# Designing a minibinder for a ferritin-like protein

The target is a ferritin-like domain-containing protein from a Halanaerobiaceae bacterium.

Target sequence: MQRDILIKWLNWFYTLEMSQVELYLTQARHSNDDYLANVLLTLAATEIRHAESIKEIIIKLDSQVMLIDKLLSQIIGYIPGQVSPFIGKSNLYYYNYSLESIAVHDYKLFLKSLDFNSKIERDLAPLLLNNMIDEDLHRLWFKGQRESLS

Starting binder: MKEDEAIYGKIFDGKEYRKHIKKKKKLRKIDKKINSDDSSSKSEEEIQKSFEQLYADSVEDID

Structure prediction before any mutation:
């Protein structure tokens, strides 16, 4: 794919991963359920590793990371995290499931768009698939937790 | 790509986590083949086919 399109994909994923970090950290901070808080902190740590691996690729492409999309990060992560103690566990699990589902879907689209004639895109493919496999586990966990409440 | 089984094993269990471990093990093998100095044109084709199969399997599980 064109270099500018590749960089836009990577910046989207970096923003998405860091929004997930903010979301899970904020939800964990407000949780009175120690097990749930520990899960959320563990997931936040995973999303940090995902974000760092994406950032390394953006830097290799000699490009600037768009870390400062604060509005999108606030809408997706911080604000929903701050309201989490007021919406109940069922809505928390549904929101997190939905966000993880978007992440999985977007990773699938990005993986399908890769040009395997490009060395950078060949090397990127295992990283993207690794991240998607993690997001799918998170997605299924939140789905299962919500179902267990009914 | 590092395996997170020790961290996730304290939190996740059940059928979906076991599938996750299997997918991660397959991915690690493919990643090691990509980084091998023994690669040939046939080996590269084998690696790409293995990756495409793992991708297809992973996508089907999501749907």
């Amino acid at each position: 794919m064109q270099r500018d399109i590749l960089i836009k994909w990577l910046n989207w994923f970096y923003t998405l991963e860091m929004s997930q970090v903010e979301l899970y950290l904020t939800q964990a901070r407000h949780s009175n359920d120690d097990y749930l808080a520990n899960v959320l902190l563990t997931l936040a740590a995973t999303e940090i590793r995902h974000a760092e691996s994406i950032k390394e690729i953006i830097i290799k492409l000699d490009s600037q990371v768009m870390l400062i999309d604060k509005l999108l990060s606030q809408i997706i992560g911080y604000i929903p995290g701050q309201v989490s103690p007021f919406i109940g566990k069922s809505n928390l699990y549904y929101y997190n499931y939905s966000l993880e589902s978007i992440a999985v879907h977007d990773y699938k689209l990005f993986l399908k768009s890769l040009d395997f004639n490009s060395k950078i895109e060949r090397d990127l493919a295992p990283l993207l698939l690794n991240n998607m496999i993690d997001e799918d586990l998170h997605r299924l966990w939140f789905k299962g937790q919500r179902e267990s409440l009914s | 790509m590092k395996e997170d089984e020790a961290i996730y094993g304290k939190i996740f269990d059940g059928k979906e986590y076991r599938k996750h471990i299997k997918k991660k093990k397959k991915l690690r093998k493919i990643d090691k083949k990509i980084n091998s100095d023994d690669s040939s044109s046939k080996s590269e084709e084998e690696i790409q086919k293995s990756f495409e199969q793992l991708y297809a399997d992973s996508v089907e599980d999501i749907d």

Every structure and outcome here is a computed prediction, with no binding measurements behind it.

## The binder's second helix and tail

Trial 1. Binder Leu27 lies against target Pro126, Leu129 and Asn130, while binder Ile62, in the tail, touches target Val104, Lys108 and Asp136 and makes a backbone hydrogen bond to Arg139. What does shortening both, with L27V+I62V, do?

Result: The pair is predicted to weaken binding greatly, and the start remains the running best. The binder cannot be placed reliably, so no contacts explain the loss.

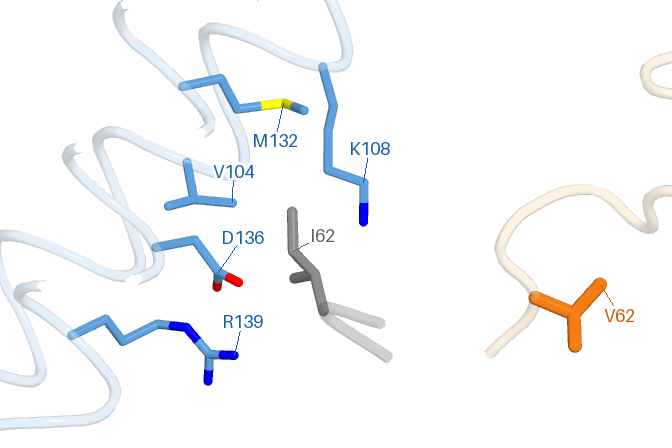
I62V overlaid on the earlier pose near target Val104, Lys108 and Asp136, with the old side chain gray, the new one orange and target residues blue. Each close-up shows one of several predicted models, with close polar atoms joined by dashes; only those that persist from model to model count as bonds in the text.

Trial 2. Binder Lys23 touches target Ile133, and binder Asp63, beside Ile62, grazes target Lys108. How does K23H+I62K+D63E fare?

Result: The modelled interaction gets weaker. His23 still meets Ile133, but neither new tail residue holds a contact, and the binder shifts. Lysine may be a poor neighbour for the target's positive Lys108 and Arg139.

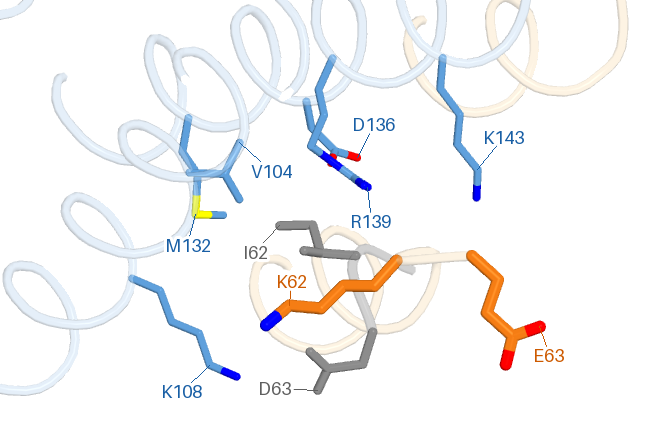
I62K+D63E with target Val104, Lys108, Arg139 and Lys143.

Trial 3. Binder His20 rests on target Ile133, Asp134 and Leu137, and binder Asp31 just reaches target Pro126. What follows from H20Y+D31K?

Result: This is expected to be a stronger binder and becomes the running best. Tyr20 keeps those neighbours and adds a hydrogen bond to Asp134, while Lys31 settles against Pro126. Longer reach may help at either position. Elsewhere, binder Tyr8 gains target Leu43 and binder Ile7 loses target Thr42.

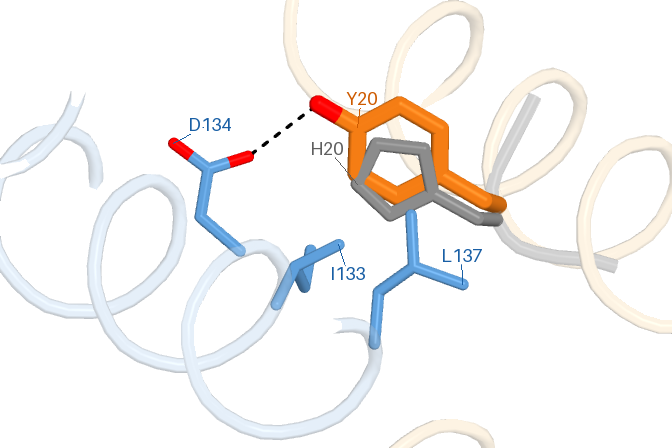
H20Y with target Ile133, Asp134 and Leu137.

Trial 4. Binder Glu44, in the third helix, forms a salt bridge with target Arg122, and binder Ile62 now touches target Val104, Lys108, Met132 and Asp136. What about E44A+I62P?

Result: Predicted binding is about unchanged, and the pair is not kept. The salt bridge and the contacts at position 62 disappear. Binder Ile47 and Tyr55 gain target Phe116 and Met132 respectively, which may compensate.

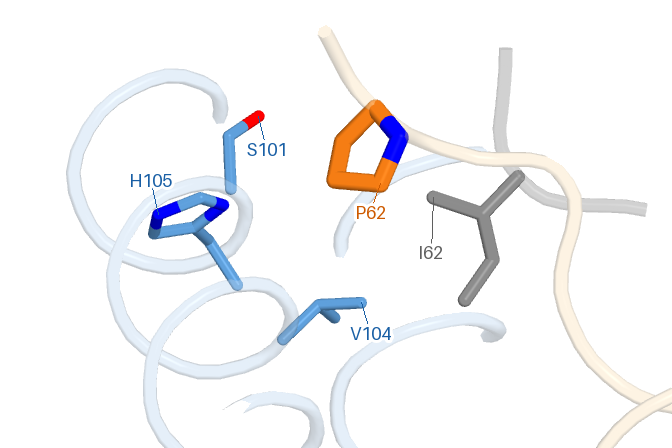
I62P, with the old binder overlaid on the new pose, near target Ser101, Val104 and His105.

Trial 5. Binder Lys24 has a hydrogen bond to target Asn130 and a salt bridge with Asp134, while binder Gln48 leans on target Phe116. What does K24D+Q48K do?

Result: A much weaker binder is expected, and no trustworthy placement emerges. Aspartate at position 24 would face the negative Asp134, plausibly turning attraction into repulsion, although Q48K may contribute.

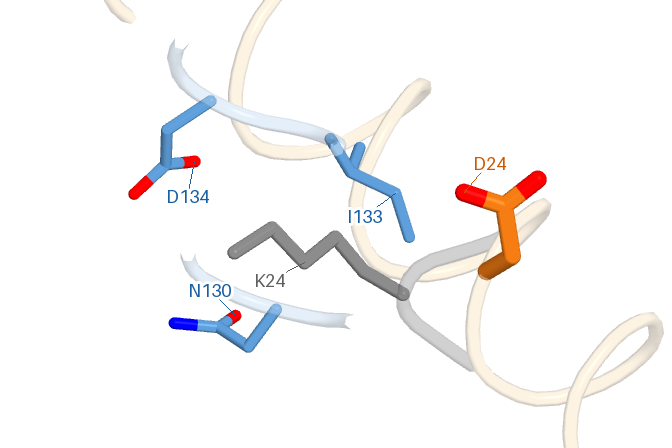
K24D with target Asn130, Ile133 and Asp134.

Trial 6. Binder Phe12, in the loop before the second helix, sits against target Leu137 and Trp141, and binder Ile62 still lies by target Val104 and Met132. How does F12M+I62A compare?

Result: The mutations are predicted to be harmful. Met12 keeps both partners, but Ala62 has only a backbone hydrogen bond to target Arg139. The cost could come from losing the aromatic ring, the tail's nonpolar bulk, or both.

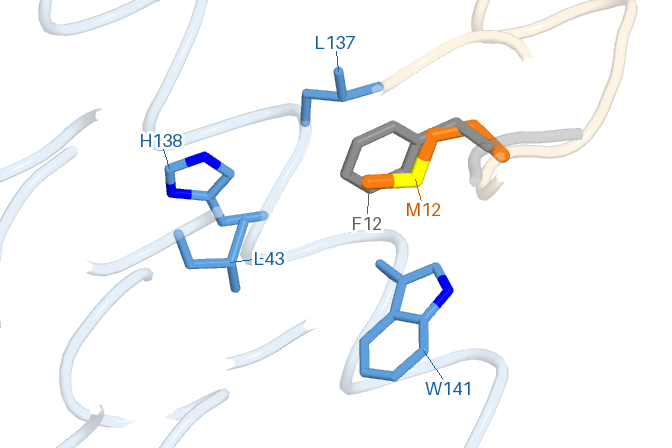
F12M with target Leu43, Leu137, His138 and Trp141.

## Around target Phe116 and Arg122

Trial 7. Binder Glu44 pairs with target Arg122, whereas binder Glu60, in the tail, has no regular partner. What happens with E44L+E60K?

Result: The modelled interaction gets stronger, and both mutations are carried forward. Leu44 lies against Arg122, which binder Ile34 now reaches too, while Lys60 stays free. Arginine's hydrocarbon stem may suit nonpolar neighbours, but the binder's more positive charge could also matter.

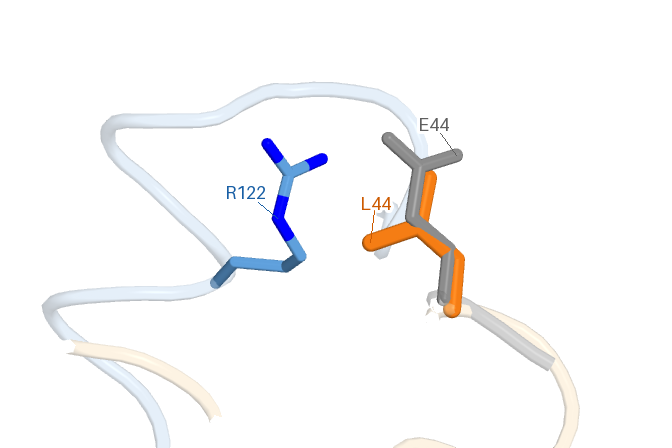
E44L with target Arg122.

Trial 8. Binder Tyr20 bonds to target Asp134, binder Leu44 touches target Arg122, and binder Phe51 sits among target Leu111, Phe116, Ala125 and Leu129. Where does Y20L+L44F+F51Y lead?

Result: It is predicted to weaken binding sharply, leaving the binder's position uncertain. Leucine cannot make Tyr20's hydrogen bond, Phe44 adds bulk, and Tyr51 brings a hydroxyl to a nonpolar patch. Any of these could be responsible.

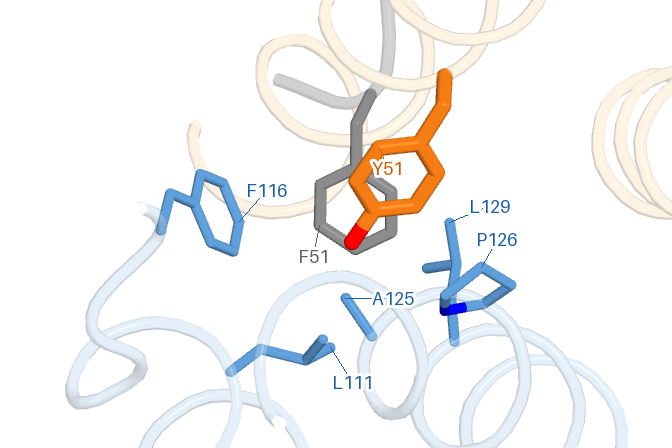
F51Y with target Leu111, Phe116, Ala125 and Leu129.

Trial 9. Binder Phe51 occupies that same patch, binder Lys23 touches target Ile133, and binder Tyr55 touches target Lys108 and Leu111, hydrogen bonding to the backbone of Lys108. What comes of K23N+F51V+Y55V?

Result: The trio is predicted to strengthen binding and enters the running best. Asn23 keeps Ile133, Val51 keeps Phe116 and Leu129, and Val55 meets target Lys108, Leu111 and Met132. Binder Leu27 gains Ile133, binder Ile47 gains Phe116, and binder Lys19 forms a salt bridge with target Asp136, though binder Ile11 loses target Trp141. Smaller side chains may let the helices seat more closely.

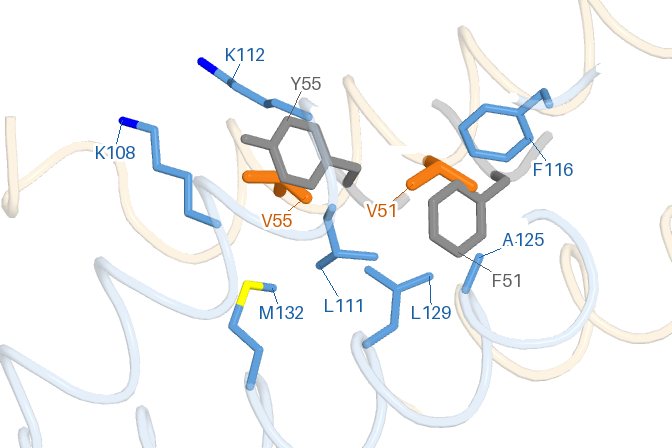
F51V+Y55V with target Lys108, Leu111, Phe116, Leu129 and Met132.

Trial 10. Binder Ile34 touches target Arg122 and Pro126. Binder Gln48 and Val51 share target Phe116, with Val51 also on Leu129. What is the effect of I34M+Q48N+V51N?

Result: This variant is expected to be a weaker binder. Asn48 gains a hydrogen bond to the backbone of Phe116, but Met34 only brushes the target, and binder Asn51 and Leu54 are both off Leu129. The new bond probably fails to repay the disturbed nonpolar contacts.

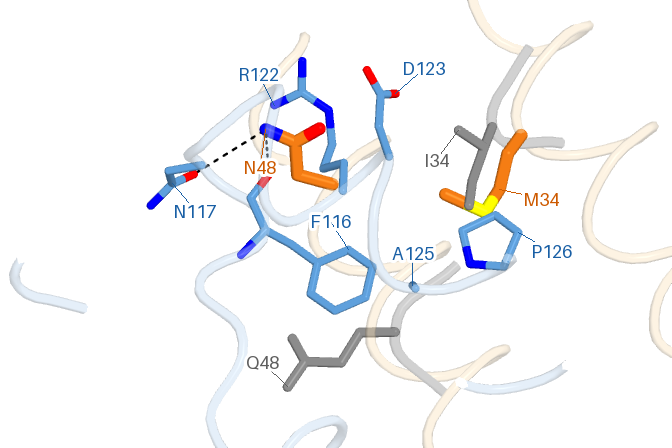
I34M+Q48N with target Phe116, Arg122 and Pro126.

Trial 11. Binder Lys31 lies on target Pro126, and binder Ile47 on target Phe116. How does K31Y+I47E turn out?

Result: The modelled interaction weakens. Tyr31 keeps Pro126, but Glu47 finds no lasting partner, and binder Ile34 and Leu44 leave target Arg122 as nearby contacts rearrange. A carboxylate likely suits the ring of Phe116 less well than isoleucine does, though this trial cannot separate the mutations.

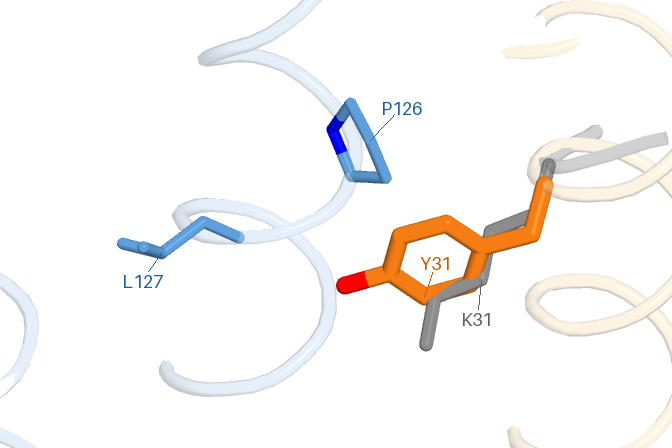
K31Y with target Pro126 and Leu127.

Trial 12. Binder Lys24 engages target Asn130, Ile133 and Asp134, and binder Ile34 spans target Arg122 and Pro126. What does K24P+I34Q bring?

Result: The pair is predicted to be very harmful, and no dependable complex is found. Proline removes the lysine's charge and may distort the helix, while glutamine makes a nonpolar contact site polar.

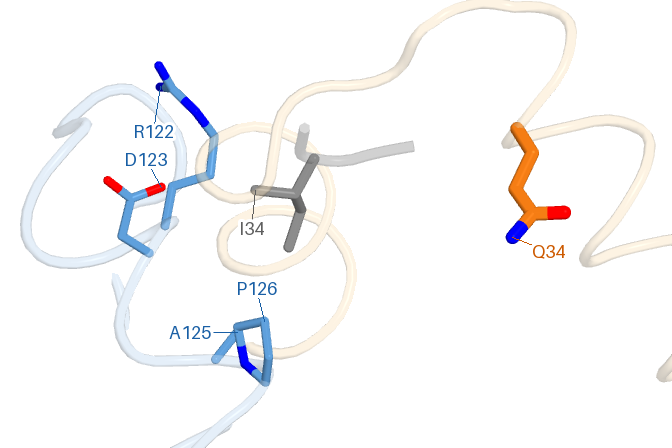
I34Q overlaid on the earlier pose near target Arg122, Asp123, Ala125 and Pro126.

## The loop beside target Lys108

Trial 13. Binder Ser58 skims target Met132, Ile133 and Asp136, and binder Val59 touches target Val104 and Lys108. What does S58T+V59G change?

Result: The mutations are predicted to be helpful and are carried forward. Thr58 rests against Met132 and Asp136, and binder Val55, Thr58 and Gly59 all make backbone hydrogen bonds to Lys108, although binder Lys19 loses its salt bridge. Threonine's extra methyl may improve the fit, while glycine may let the backbone curl around the lysine.

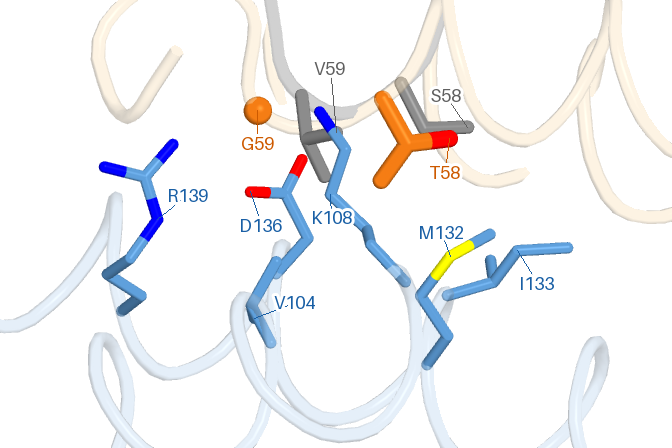
S58T+V59G with target Val104, Lys108, Met132 and Asp136.

## Along target Leu129 and Ile133

Trial 14. Binder Asn23 touches target Ile133, and binder Leu27 covers target Pro126, Leu129, Asn130 and Ile133. How does N23Y+L27V fare?

Result: It is predicted to be harmless but no help, so the running best stands. Tyr23 keeps Ile133, while Val27 holds only Pro126 and Leu129. The contrast with trial 1 suggests that the effect of L27V depends on its setting, or that I62V mattered there.

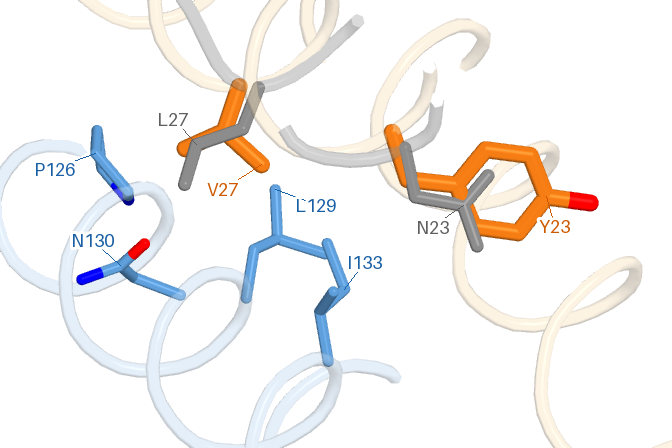
N23Y+L27V with target Pro126, Leu129, Asn130 and Ile133.

Trial 15. Binder Asn23 again starts on target Ile133, and binder Asp37, in a loop, lightly meets target Lys119. What about N23Y+D37Y?

Result: The modelled interaction stays about as strong, and neither mutation is kept. Tyr23 holds Ile133 and Tyr37 reaches target Arg122, but binder Leu44 loses that arginine and binder Gly59 loses its bond to target Lys108. Gains and losses may cancel.

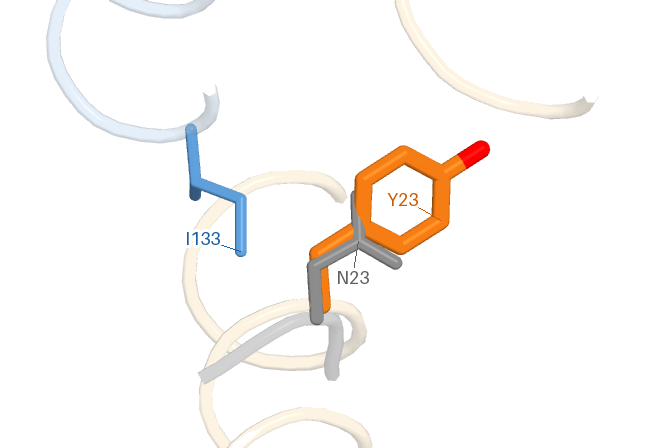
N23Y with target Ile133.

Trial 16. Binder Lys19 now only grazes target Asp136, while binder Leu27 stretches from target Pro126 to Ile133. What does K19R+L27V do?

Result: Little change in binding is expected, and the running best stays. Arg19 has no stable partner, and Val27 again gives up target Asn130 and Ile133. Binder Leu54 picks up Ile133, perhaps offsetting the loss.

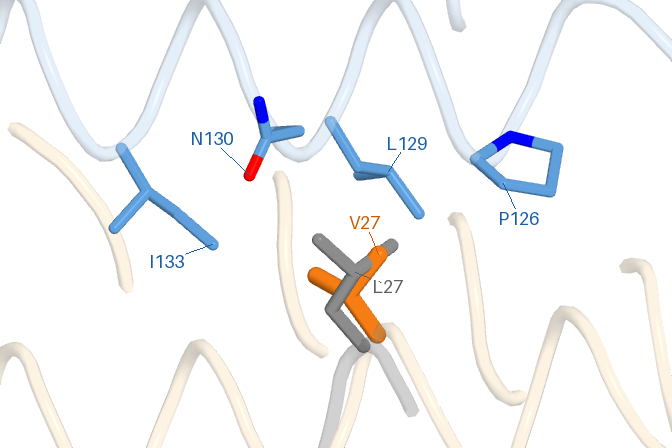
L27V with target Pro126, Leu129, Asn130 and Ile133.

Trial 17. Binder Leu27 and Leu54 both touch target Leu129, and binder Ile34 lies against target Arg122 and Pro126. What follows from L27D+I34R+L54K?

Result: The modelled interaction gets far weaker, with no credible placement of the binder. Charged groups are costly to strip of water, so they probably fit badly on this largely nonpolar surface.

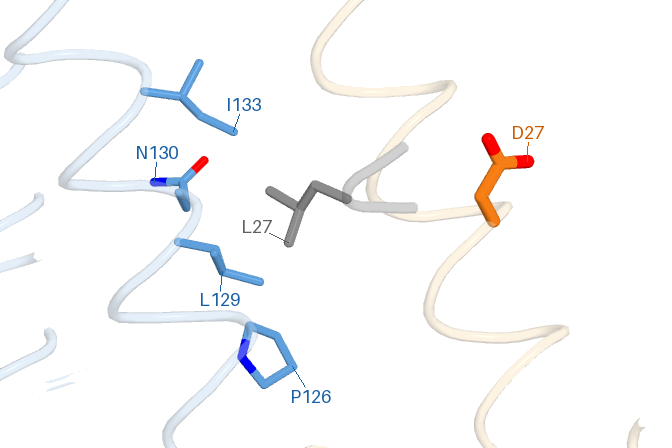
L27D overlaid on the earlier pose near target Pro126, Leu129, Asn130 and Ile133.

## The whole interface

The overall best design comes from trial 13. It carries H20Y+K23N+D31K+E44L+F51V+Y55V+S58T+V59G+E60K and is expected to be a much stronger binder than the start.

Final binder: MKEDEAIYGKIFDGKEYRKYIKNKKKLRKIKKKINSDDSSSKSLEEIQKSVEQLVADTGKDID

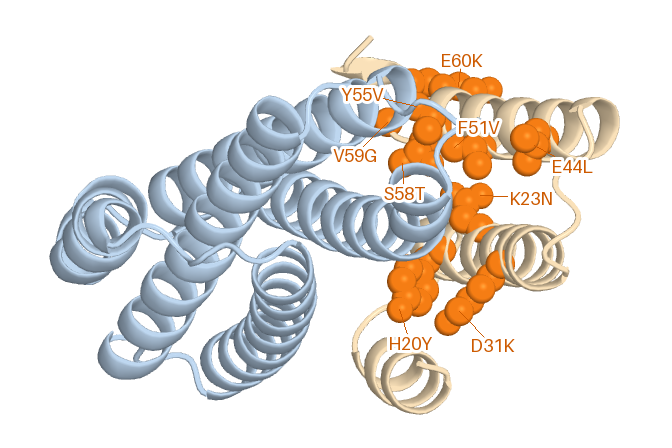
The final complex, with the target pale blue, the binder pale orange and side chains that differ from the start as orange spheres.

What does this target want from a binder? Mutations always come in groups here, so each preference is an inference. Along the second helix, the predictions favor Tyr20 and Lys24 as polar partners for target Asp134, and nonpolar side chains at binder positions 27 and 34 around target Pro126. Position 23 accepts asparagine or tyrosine. Nearer the N-terminus, aromatic Phe12 stays against target Leu137 and Trp141. Binder Asp4, Tyr8 and Ile11 also contact the target but are untested.

On the third helix, the predictions favor aliphatic side chains: Leu44 against target Arg122, Ile47 against target Phe116, Leu54 against target Leu129, and compact valines at 51 and 55. In the tail, they favor Thr58 and Gly59, whose backbones bond to target Lys108.

The changes to avoid, by these predictions, are aspartate or proline at binder position 24, charges at 27, 34, 47 or 54, polar groups at 34 or 51, and lysine at 62 beside the target's own positive residues.